# Fitting an antibody to a charged helical surface

How does an antibody grip a surface where a few nonpolar side chains lie among many charged ones? It has to cover the greasy spots without stranding charges away from water. That is the problem posed by this largely helical site on a YcfA family protein from Methanomicrobiaceae.

Target sequence: MSNRKFQKVSSALQKKGFLKENKHHVYYTFQYNGKKTHIYTYLSHSTKEVSPKLRSKMAGQLKIGIEELDRLIDCKMSEEDLTVRYLDAGELE

Starting antibody Fv: VH: EVKLVESGGGLVKPGGSLKLSCAASGFTISDYATSWVRQTPEKRLEWVVSITNKGYAAYLDSVKGRFTVSRDNARNILYLQMTSLRSEDTAMYFCARRIKDKGGAVKGMDVWGAGTSVTVSS VL: DVLMTQTPLSLPVSLGDQASISCRSSQTLVYEDSTNRIDWFLQKPGQSPKLLIYKLSDRASGVPDRFSGSGSGTDFTLKISRVEAEDLGVYYCFQSFGLPSTFGGGTKLEIK

Predicted structure:
């Protein structure tokens, strides 16, 4: 697996239902029924490239597999797919 | 008795369409998540689509845009509308009820129908 | 996709034997809790699959206690302590941790 550009990862998460918040880190929090959930990840403001190791950490924080995260980044997994994934896992009510 | 009965299978040419039905009895279909699972002639099982009790659906990539799952809650029936059928869609199609554990996570497929056969051939 | 690799493809047994069927996932199916989303199904000839084990080790209703599931990480096992004639057929493991949900290739339990 190769590095991914920060802008691609950031844009993909926002397109898939994550709210971006610029705090001491850049936070991405999944929203469901218009409200923030407990499911989030973050990146350093200085991040330009997202390595496979960093994507593995992000996948863990997002409670999905690394292949699923890469599918989200590549637009092969929709926000609805992710919602089903989280409902099936019992992460959402 | 809790039961699922599939119907609507048949022989169709590539590019054709079929609509499968899954009639539920003994339980309310909209109280559960439901999946379509297919079995190829080589006996390989393949998950096709799940619809949650709340109506959200997720599809196998190879069927996205071609297959649509839906429910008629008044009639207690689940449907699978299939379009642009291909030879690799040839399979026995099962519907299966999914139940949740006490923590809300979906736990397996506890009720299966007997299946309906779909053959896509020139 | 999470690949589920079952071994063996065929398992010949004598009645009364212990049988052990292995399933390996291409990635870990546990991340923050101890929940494993591995299910096991038995498909007898001419029938649809029937749930045996869900959530790694929980037996479905009506499944005798000679069936047990176990495992961790990427390695999962279904054991049958004393094989009976009604146990013959094809066993499938299944993961519902990630999308797409995926089945193993199957293990045929058959008489020697």
């Amino acid at each position: 697996m190769s590095n991914r550009k920060f802008q691609k990862v950031s844009s993909a998460l926002q397109k898939k239902g994550f709210l971006k918040e610029n705090k001491h880190h850049v936070y991405y929090t999944f929203q469901y029924n218009g409200k923030k959930t407990h499911i989030y990840t973050y990146l350093s403001h200085s991040t330009k490239e997202v390595s496979p190791k960093l994507r593995s950490k992000m996948a863990g924080q997002l409670k999905i597999g690394i292949e699923e995260l890469d599918r989200l980044i590549d637009c092969k997994m929709s926000e609805e797919d992710l919602t089903v994934r989280y409902l099936d896992a019992g992460e959402l009510e | 008795e809790v039961k699922l009965v599939e119907s609507g299978g048949g022989l169709v040419k590539p590019g054709g369409s079929l609509k499968l039905s899954c009639a539920a009895s003994g339980f309310t279909i909209s109280d559960y998540a439901t999946s379509w699972v297919r079995q190829t002639p080589e006996k390989r099982l393949e998950w096709v689509v799940s619809i949650t009790n709340k109506g959200y659906a997720a599809y196998l990539d190879s069927v996205k845009g071609r297959f649509t799952v839906s429910r008629d809650n008044a009639r207690n029936i689940l449907y699978l509308q299939m379009t642009s059928l291909r030879s690799e869609d040839t399979a026995m199609y099962f519907c299966a009820r999914r139940i949740k554990d006490k923590g809300g996570a979906v736990k397996g497929m506890d009720v299966w129908g007997a299946g309906t056969s779909v053959t896509v051939s020139s | 996709d999470v690949l589920m690799t079952q071994t063996p493809l065929s398992l010949p047994v004598s009645l009364g034997d212990q049988a052990s069927i292995s399933c390996r996932s291409s990635q870990t199916l546990v991340y923050e809790d101890s929940t494993n989303r591995i299910d096991w199904f038995l498909q007898k000839p001419g029938q649809s699959p029937k749930l045996l084990i869900y959530k790694l080790s929980d037996r479905a209703s009506g499944v005798p206690d000679r069936f047990s599931g176990s495992g961790s990480g990427t390695d999962f096992t279904l054991k049958i302590s004393r094989v009976e004639a009604e146990d013959l057929g094809v066993y499938y493991c299944f993961q519902s941790f990630g999308l797409p949900s995926t089945f193993g290739g199957g293990t045929k339990l058959e008489i020697k």

Residues are numbered sequentially along each chain, not by an antibody convention. All structures and outcomes here are computed predictions, untested by experiment. Each variant is made from, and compared with, the best design so far, called the working design.

## Heavy-chain Thr52→Ser

Thr52 in CDR-H2 rests against target Val84 and Leu87. Does serine leave predicted binding increased, decreased or unchanged?

Sharply decreased. No reliable pose emerges. Serine keeps the hydroxyl but lacks the methyl group, which probably helps cover this nonpolar patch.

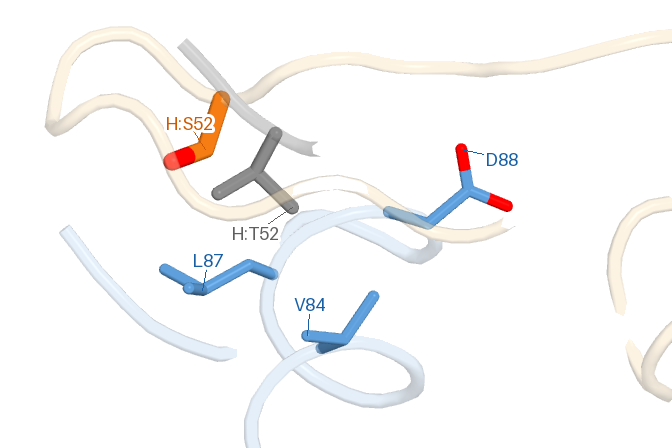
Heavy-chain Thr52→Ser, old side chain gray and new orange, with target Val84, Leu87 and Asp88 in blue. Only one of the repeated predictions is pictured each time, with dashes for its possible hydrogen bonds; the discussion ignores those that don't recur across predictions.

## Heavy-chain Tyr59→Ser

Tyr59 in CDR-H2 only grazes target Asp81. Is serine a neutral change for predicted binding?

No, it is beneficial, and it joins the working design. Serine grazes Asp81 too, so the contacts do not explain the gain.

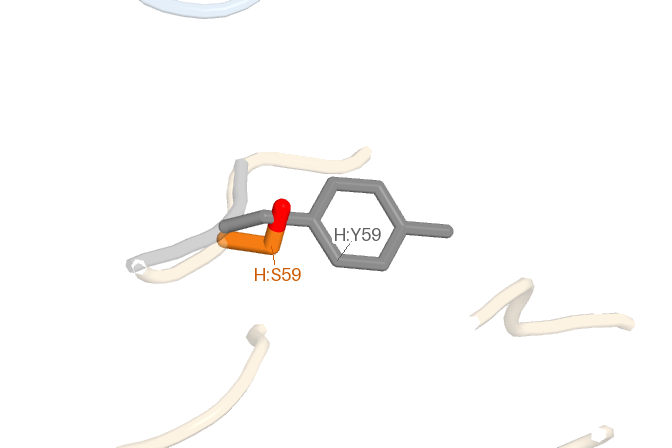
Heavy-chain Tyr59→Ser, with no target residue close enough to draw.

## Heavy-chain Gly104→Leu

Gly104 in CDR-H3 brushes target Leu87 and Gly90. Will leucine let the modelled antibody engage more strongly?

No, far less strongly. The complex has no dependable arrangement. The loop may need glycine's flexibility, or may lack room for a side chain.

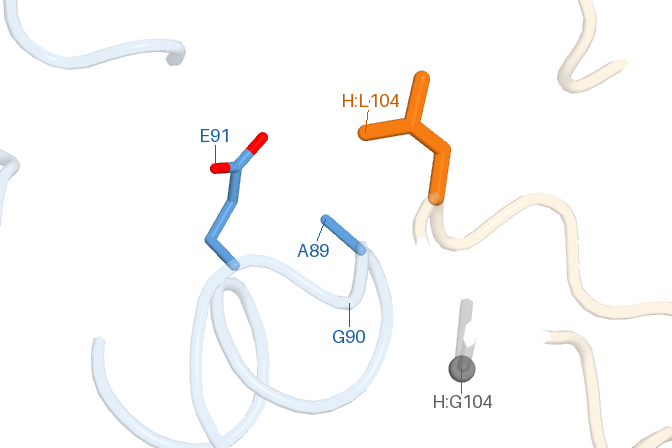
Heavy-chain Gly104→Leu, overlaid on the working design's pose, with target Ala89, Gly90 and Glu91.

## Heavy-chain Lys54→Ser / light-chain Leu99→Asp

Lys54 in CDR-H2 leans on target Leu87. Leu99 in CDR-L3 contacts target Met77, Asp81 and Arg85, while its backbone hydrogen-bonds to Glu68 and Arg71. With both swaps, does predicted binding rise, fall or hold?

It falls steeply, and the pose becomes uncertain. Aspartate may be repelled by target Glu68 and Asp81, and serine may leave Leu87 uncovered, but the effects cannot be separated.

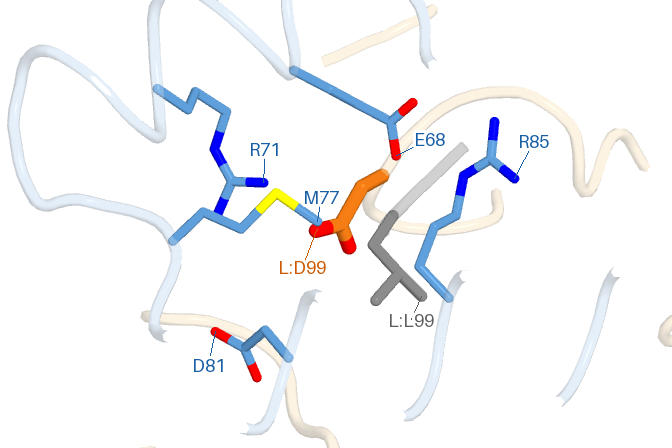
Light-chain Leu99→Asp, overlaid on the working design's pose, with target Glu68, Arg71, Met77, Asp81 and Arg85.

## Heavy-chain Ala105→Gly / light-chain Gly98→Tyr

Ala105 in CDR-H3 sits against target Ala89, and Gly98 in CDR-L3 skims target Glu68 and Arg85. Is this pair expected to be neutral for binding?

No, it is highly detrimental, yielding no trustworthy pose. Glycine might loosen CDR-H3, or tyrosine might fit poorly among its present neighbors; neither swap is tested alone.

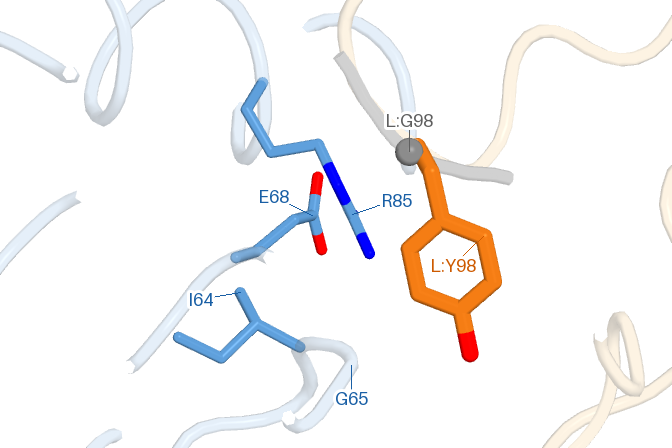
Light-chain Gly98→Tyr with target Ile64, Gly65, Glu68 and Arg85.

## Light-chain Gln27→Lys / Pro100→Trp

Gln27 in CDR-L1 touches and hydrogen-bonds to target Glu67, while Pro100 in CDR-L3 just reaches target Arg71. Will these swaps strengthen predicted binding?

No, they weaken it greatly. The antibody cannot be placed with confidence. Although lysine could complement Glu67, trading a rigid proline for bulky tryptophan may distort CDR-L3. Either swap could be responsible.

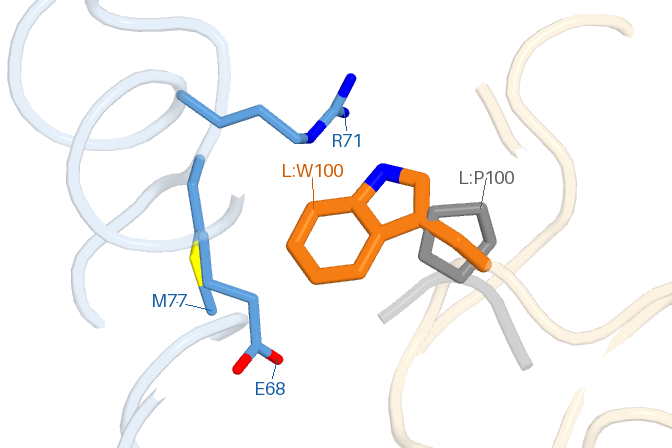
Light-chain Pro100→Trp with target Glu68, Arg71 and Met77.

## Heavy-chain Ser59→Ile

Ser59 makes only glancing contact with target Asp81. Does isoleucine leave computed binding increased, decreased or unchanged?

Greatly decreased, with no reliable pose. Serine outperforms both tyrosine and isoleucine, suggesting that this part of CDR-H2 prefers a small polar residue, though the target contacts do not show why.

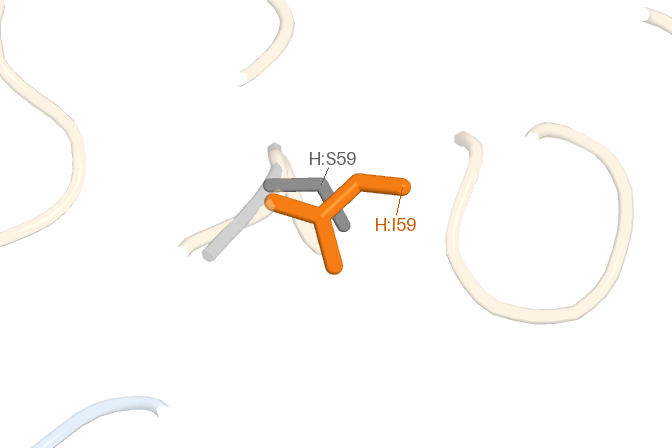
Heavy-chain Ser59→Ile, overlaid on the working design's pose, with no target residue close enough to draw.

## Light-chain Tyr31→Ile

Tyr31 in CDR-L1 lies against target Lys63. Is isoleucine neutral as far as predicted binding goes?

No, it is very detrimental, leaving the docking uncertain. A flat ring with a hydroxyl probably suits this charged surface better than a short, branched hydrocarbon does.

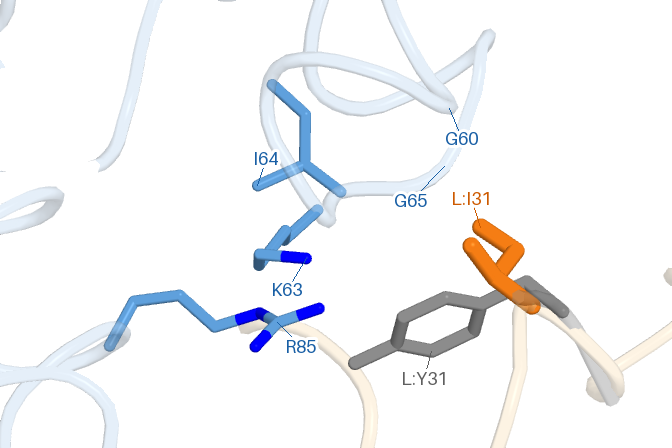
Light-chain Tyr31→Ile with target Gly60, Lys63, Ile64, Gly65 and Arg85.

## Heavy-chain Ala105→Asn / light-chain Phe97→Tyr

Ala105 contacts target Ala89, and the backbone of Phe97 in CDR-L3 hydrogen-bonds to target Arg85. Will this variant engage more strongly in the prediction?

No, much less strongly, and without a credible pose. Both variants replacing Ala105 fare badly, hinting that its methyl group suits Ala89, but each carries a second swap.

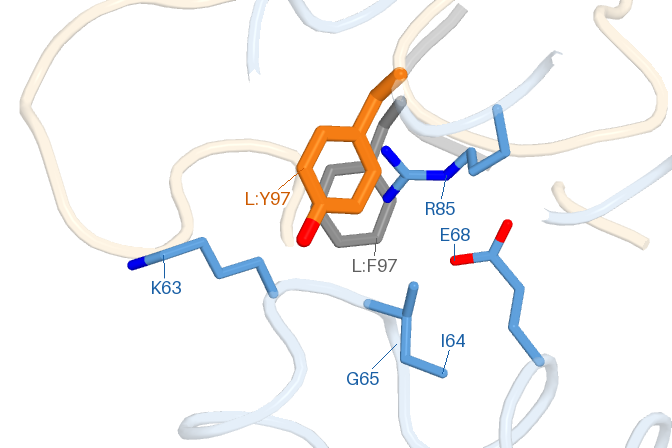
Light-chain Phe97→Tyr with target Lys63, Ile64, Gly65, Glu68 and Arg85.

## Light-chain Glu32→Tyr / Gly98→Tyr

Glu32 in CDR-L1 brushes target Gly60 and Lys63, while Gly98 skims target Glu68 and Arg85. With two tyrosines, does predicted binding rise, fall or hold?

It rises, and both swaps enter the working design. The new Tyr32 covers target Gly60 and Lys63 and hydrogen-bonds to the backbone of Ile64, while Tyr98 settles on target Gly65 and Glu68. Glycines leave backbone exposed, plausibly offering flat rings a place to lie.

Light-chain neighbors adjust: Tyr31 leaves target Lys63 and hydrogen-bonds to target Glu91, Phe97 gains packing against target Arg85, and Leu99 loses it against target Met77. Neither swap earns sole credit, but Tyr98 is evidently acceptable here, so its earlier setback may reflect its partner, heavy-chain Ala105→Gly.

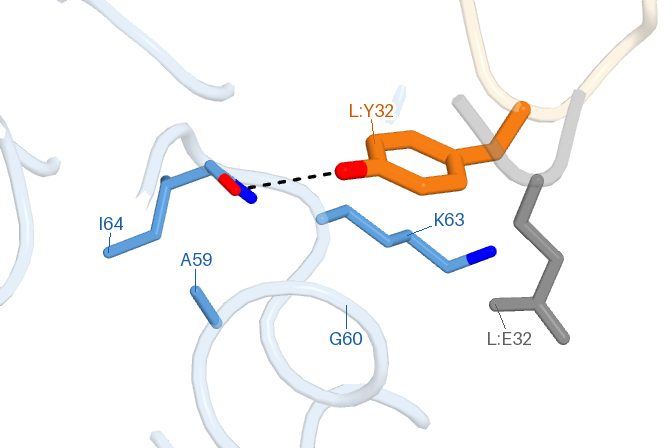
Light-chain Glu32→Tyr with target Ala59, Gly60, Lys63 and Ile64.

## Heavy-chain Ala57→Lys / light-chain Tyr32→Glu

The backbone of Ala57 in CDR-H2 hydrogen-bonds to target Glu80, and light-chain Tyr32 meets target Gly60, Lys63 and Ile64. Is this pair neutral for modelled binding?

No, it is severely detrimental. Lys57 keeps the backbone bond, and Glu32 trades the ring's contacts for a salt bridge with Lys63. Heavy-chain Thr52 also slips off target Leu87. An exposed salt bridge may be poor compensation for lost packing, though Lys57 could share the blame.

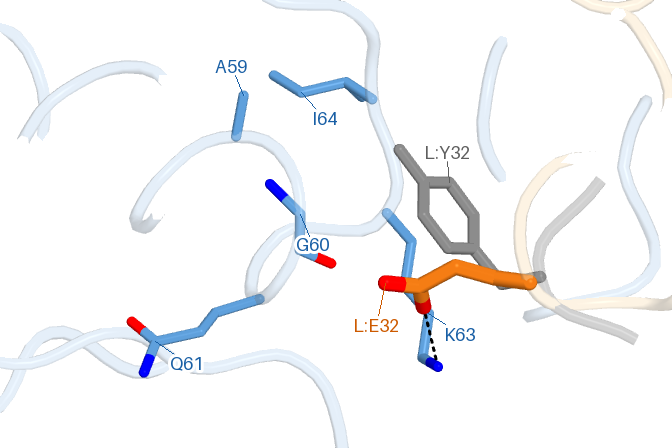
Light-chain Tyr32→Glu with target Ala59, Gly60, Gln61, Lys63 and Ile64.

## Heavy-chain Arg98→Asn

Arg98 in CDR-H3 forms a salt bridge with target Asp88. Is asparagine expected to make the antibody engage more strongly?

No, far less strongly. Asparagine makes no lasting target contact, and heavy-chain Val106 loses its backbone-to-backbone hydrogen bond with Asp88. A new hydrogen bond from heavy-chain Lys54 to the backbone of target Glu93 does not compensate. Arginine's reach and charge probably anchor CDR-H3.

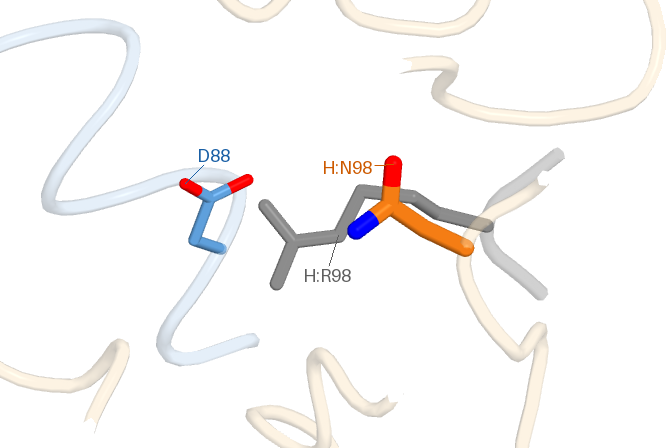
Heavy-chain Arg98→Asn with target Asp88.

## Heavy-chain Lys107→Trp

Lys107 in CDR-H3 has no consistent contact with the target. Does tryptophan leave predicted binding increased, decreased or unchanged?

Increased, so the working design adopts it. Tryptophan has no consistent target contact either. It might brace the loop from within, but the contacts offer no explanation.

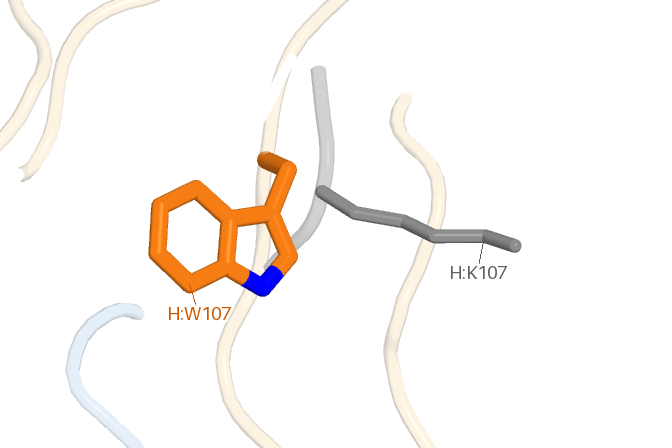
Heavy-chain Lys107→Trp, with no target residue close enough to draw.

## Light-chain Tyr32→His

This tyrosine covers target Gly60 and Lys63 and hydrogen-bonds to the Ile64 backbone. Is histidine a neutral change for predicted binding?

Yes, roughly neutral, and tyrosine stays. Histidine still lies against Lys63 and hydrogen-bonds to target Glu91 instead, which may offset the lost contacts.

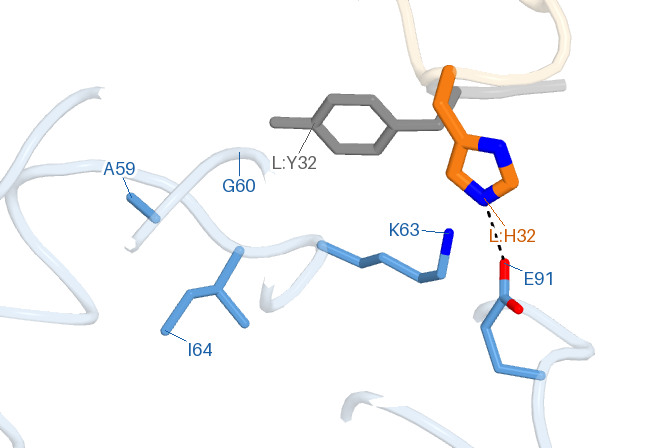
Light-chain Tyr32→His with target Ala59, Gly60, Lys63, Ile64 and Glu91.

## Light-chain Phe97→Tyr

Phe97 presses against target Arg85 and bonds to it through its own backbone. Will tyrosine let the modelled antibody engage more strongly?

No, about as strongly, so phenylalanine stays. Both contacts persist, and the hydroxyl seems to add little. This casts more suspicion on heavy-chain Ala105→Asn in the earlier pair, although the working design has since changed.

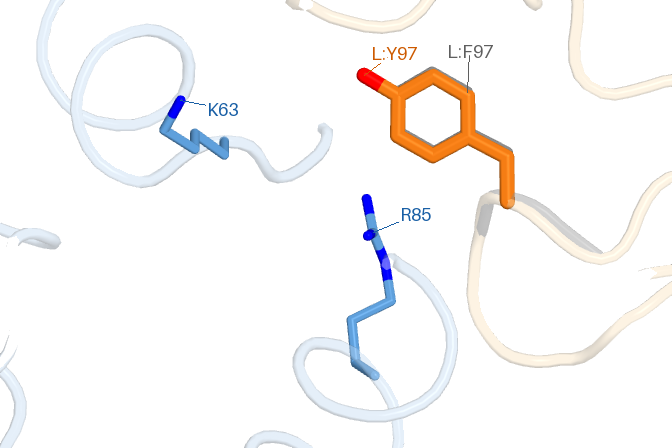
Light-chain Phe97→Tyr with target Lys63 and Arg85.

## Light-chain Tyr32→Phe

Tyrosine here combines packing against target Gly60 and Lys63 with a hydrogen bond to Ile64. With phenylalanine, does predicted binding rise, fall or hold?

It holds about level, and the working design keeps tyrosine. Phenylalanine loses the hydrogen bond but rests against all three residues, suggesting that the ring matters more than the hydroxyl.

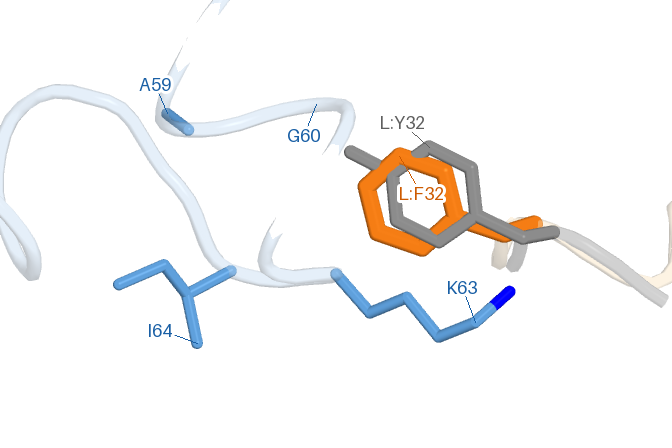
Light-chain Tyr32→Phe with target Ala59, Gly60, Lys63 and Ile64.

## What this target wants from a binder

The best design carries heavy-chain Tyr59→Ser / Lys107→Trp and light-chain Glu32→Tyr / Gly98→Tyr. It is predicted to be far better than the start, with a confidently modelled interface.

Final sequence: VH: EVKLVESGGGLVKPGGSLKLSCAASGFTISDYATSWVRQTPEKRLEWVVSITNKGYAASLDSVKGRFTVSRDNARNILYLQMTSLRSEDTAMYFCARRIKDKGGAVWGMDVWGAGTSVTVSS VL: DVLMTQTPLSLPVSLGDQASISCRSSQTLVYYDSTNRIDWFLQKPGQSPKLLIYKLSDRASGVPDRFSGSGSGTDFTLKISRVEAEDLGVYYCFQSFYLPSTFGGGTKLEIK

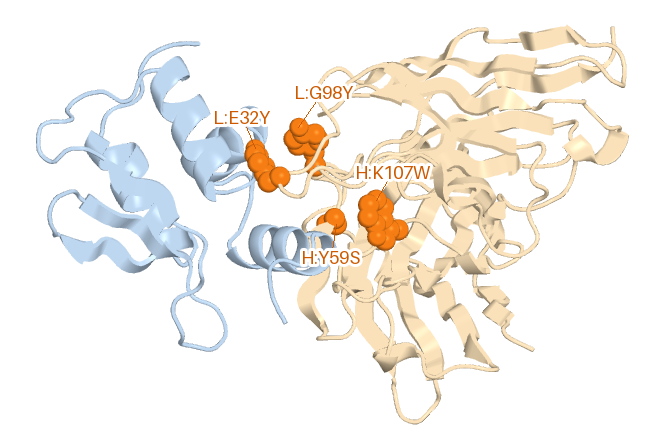
The whole final complex, target pale blue and antibody pale orange, with side chains that differ from the start as orange spheres.

On the heavy chain, the predictions favor covering target Val84 and Leu87 with Thr52, flanked by Lys54, Tyr56 and Ala58. They favor long, positive Arg98 opposite target Asp88, alongside the backbone bond from Val106. Framework Asp61 and Lys64 add salt bridges to target Arg71 and Asp81, respectively. Ser59 and Trp107 help for reasons the contacts leave open.

On the light chain, the predictions favor rings along the target's stretch from Gly60 to Glu68: tyrosine, phenylalanine or histidine at position 32, together with Tyr98. They also favor Tyr31 beside target Glu91, and phenylalanine or tyrosine at 97 with nonpolar Leu99 against target Arg85.

They argue against trimming heavy-chain Thr52 or Arg98, putting branched hydrocarbons at heavy-chain 59 or 104, and removing the ring at light-chain 31. On weaker evidence from paired swaps, they also discourage replacing heavy-chain Ala105, placing acids at light-chain 32 or 99, and adding bulk at light-chain 100.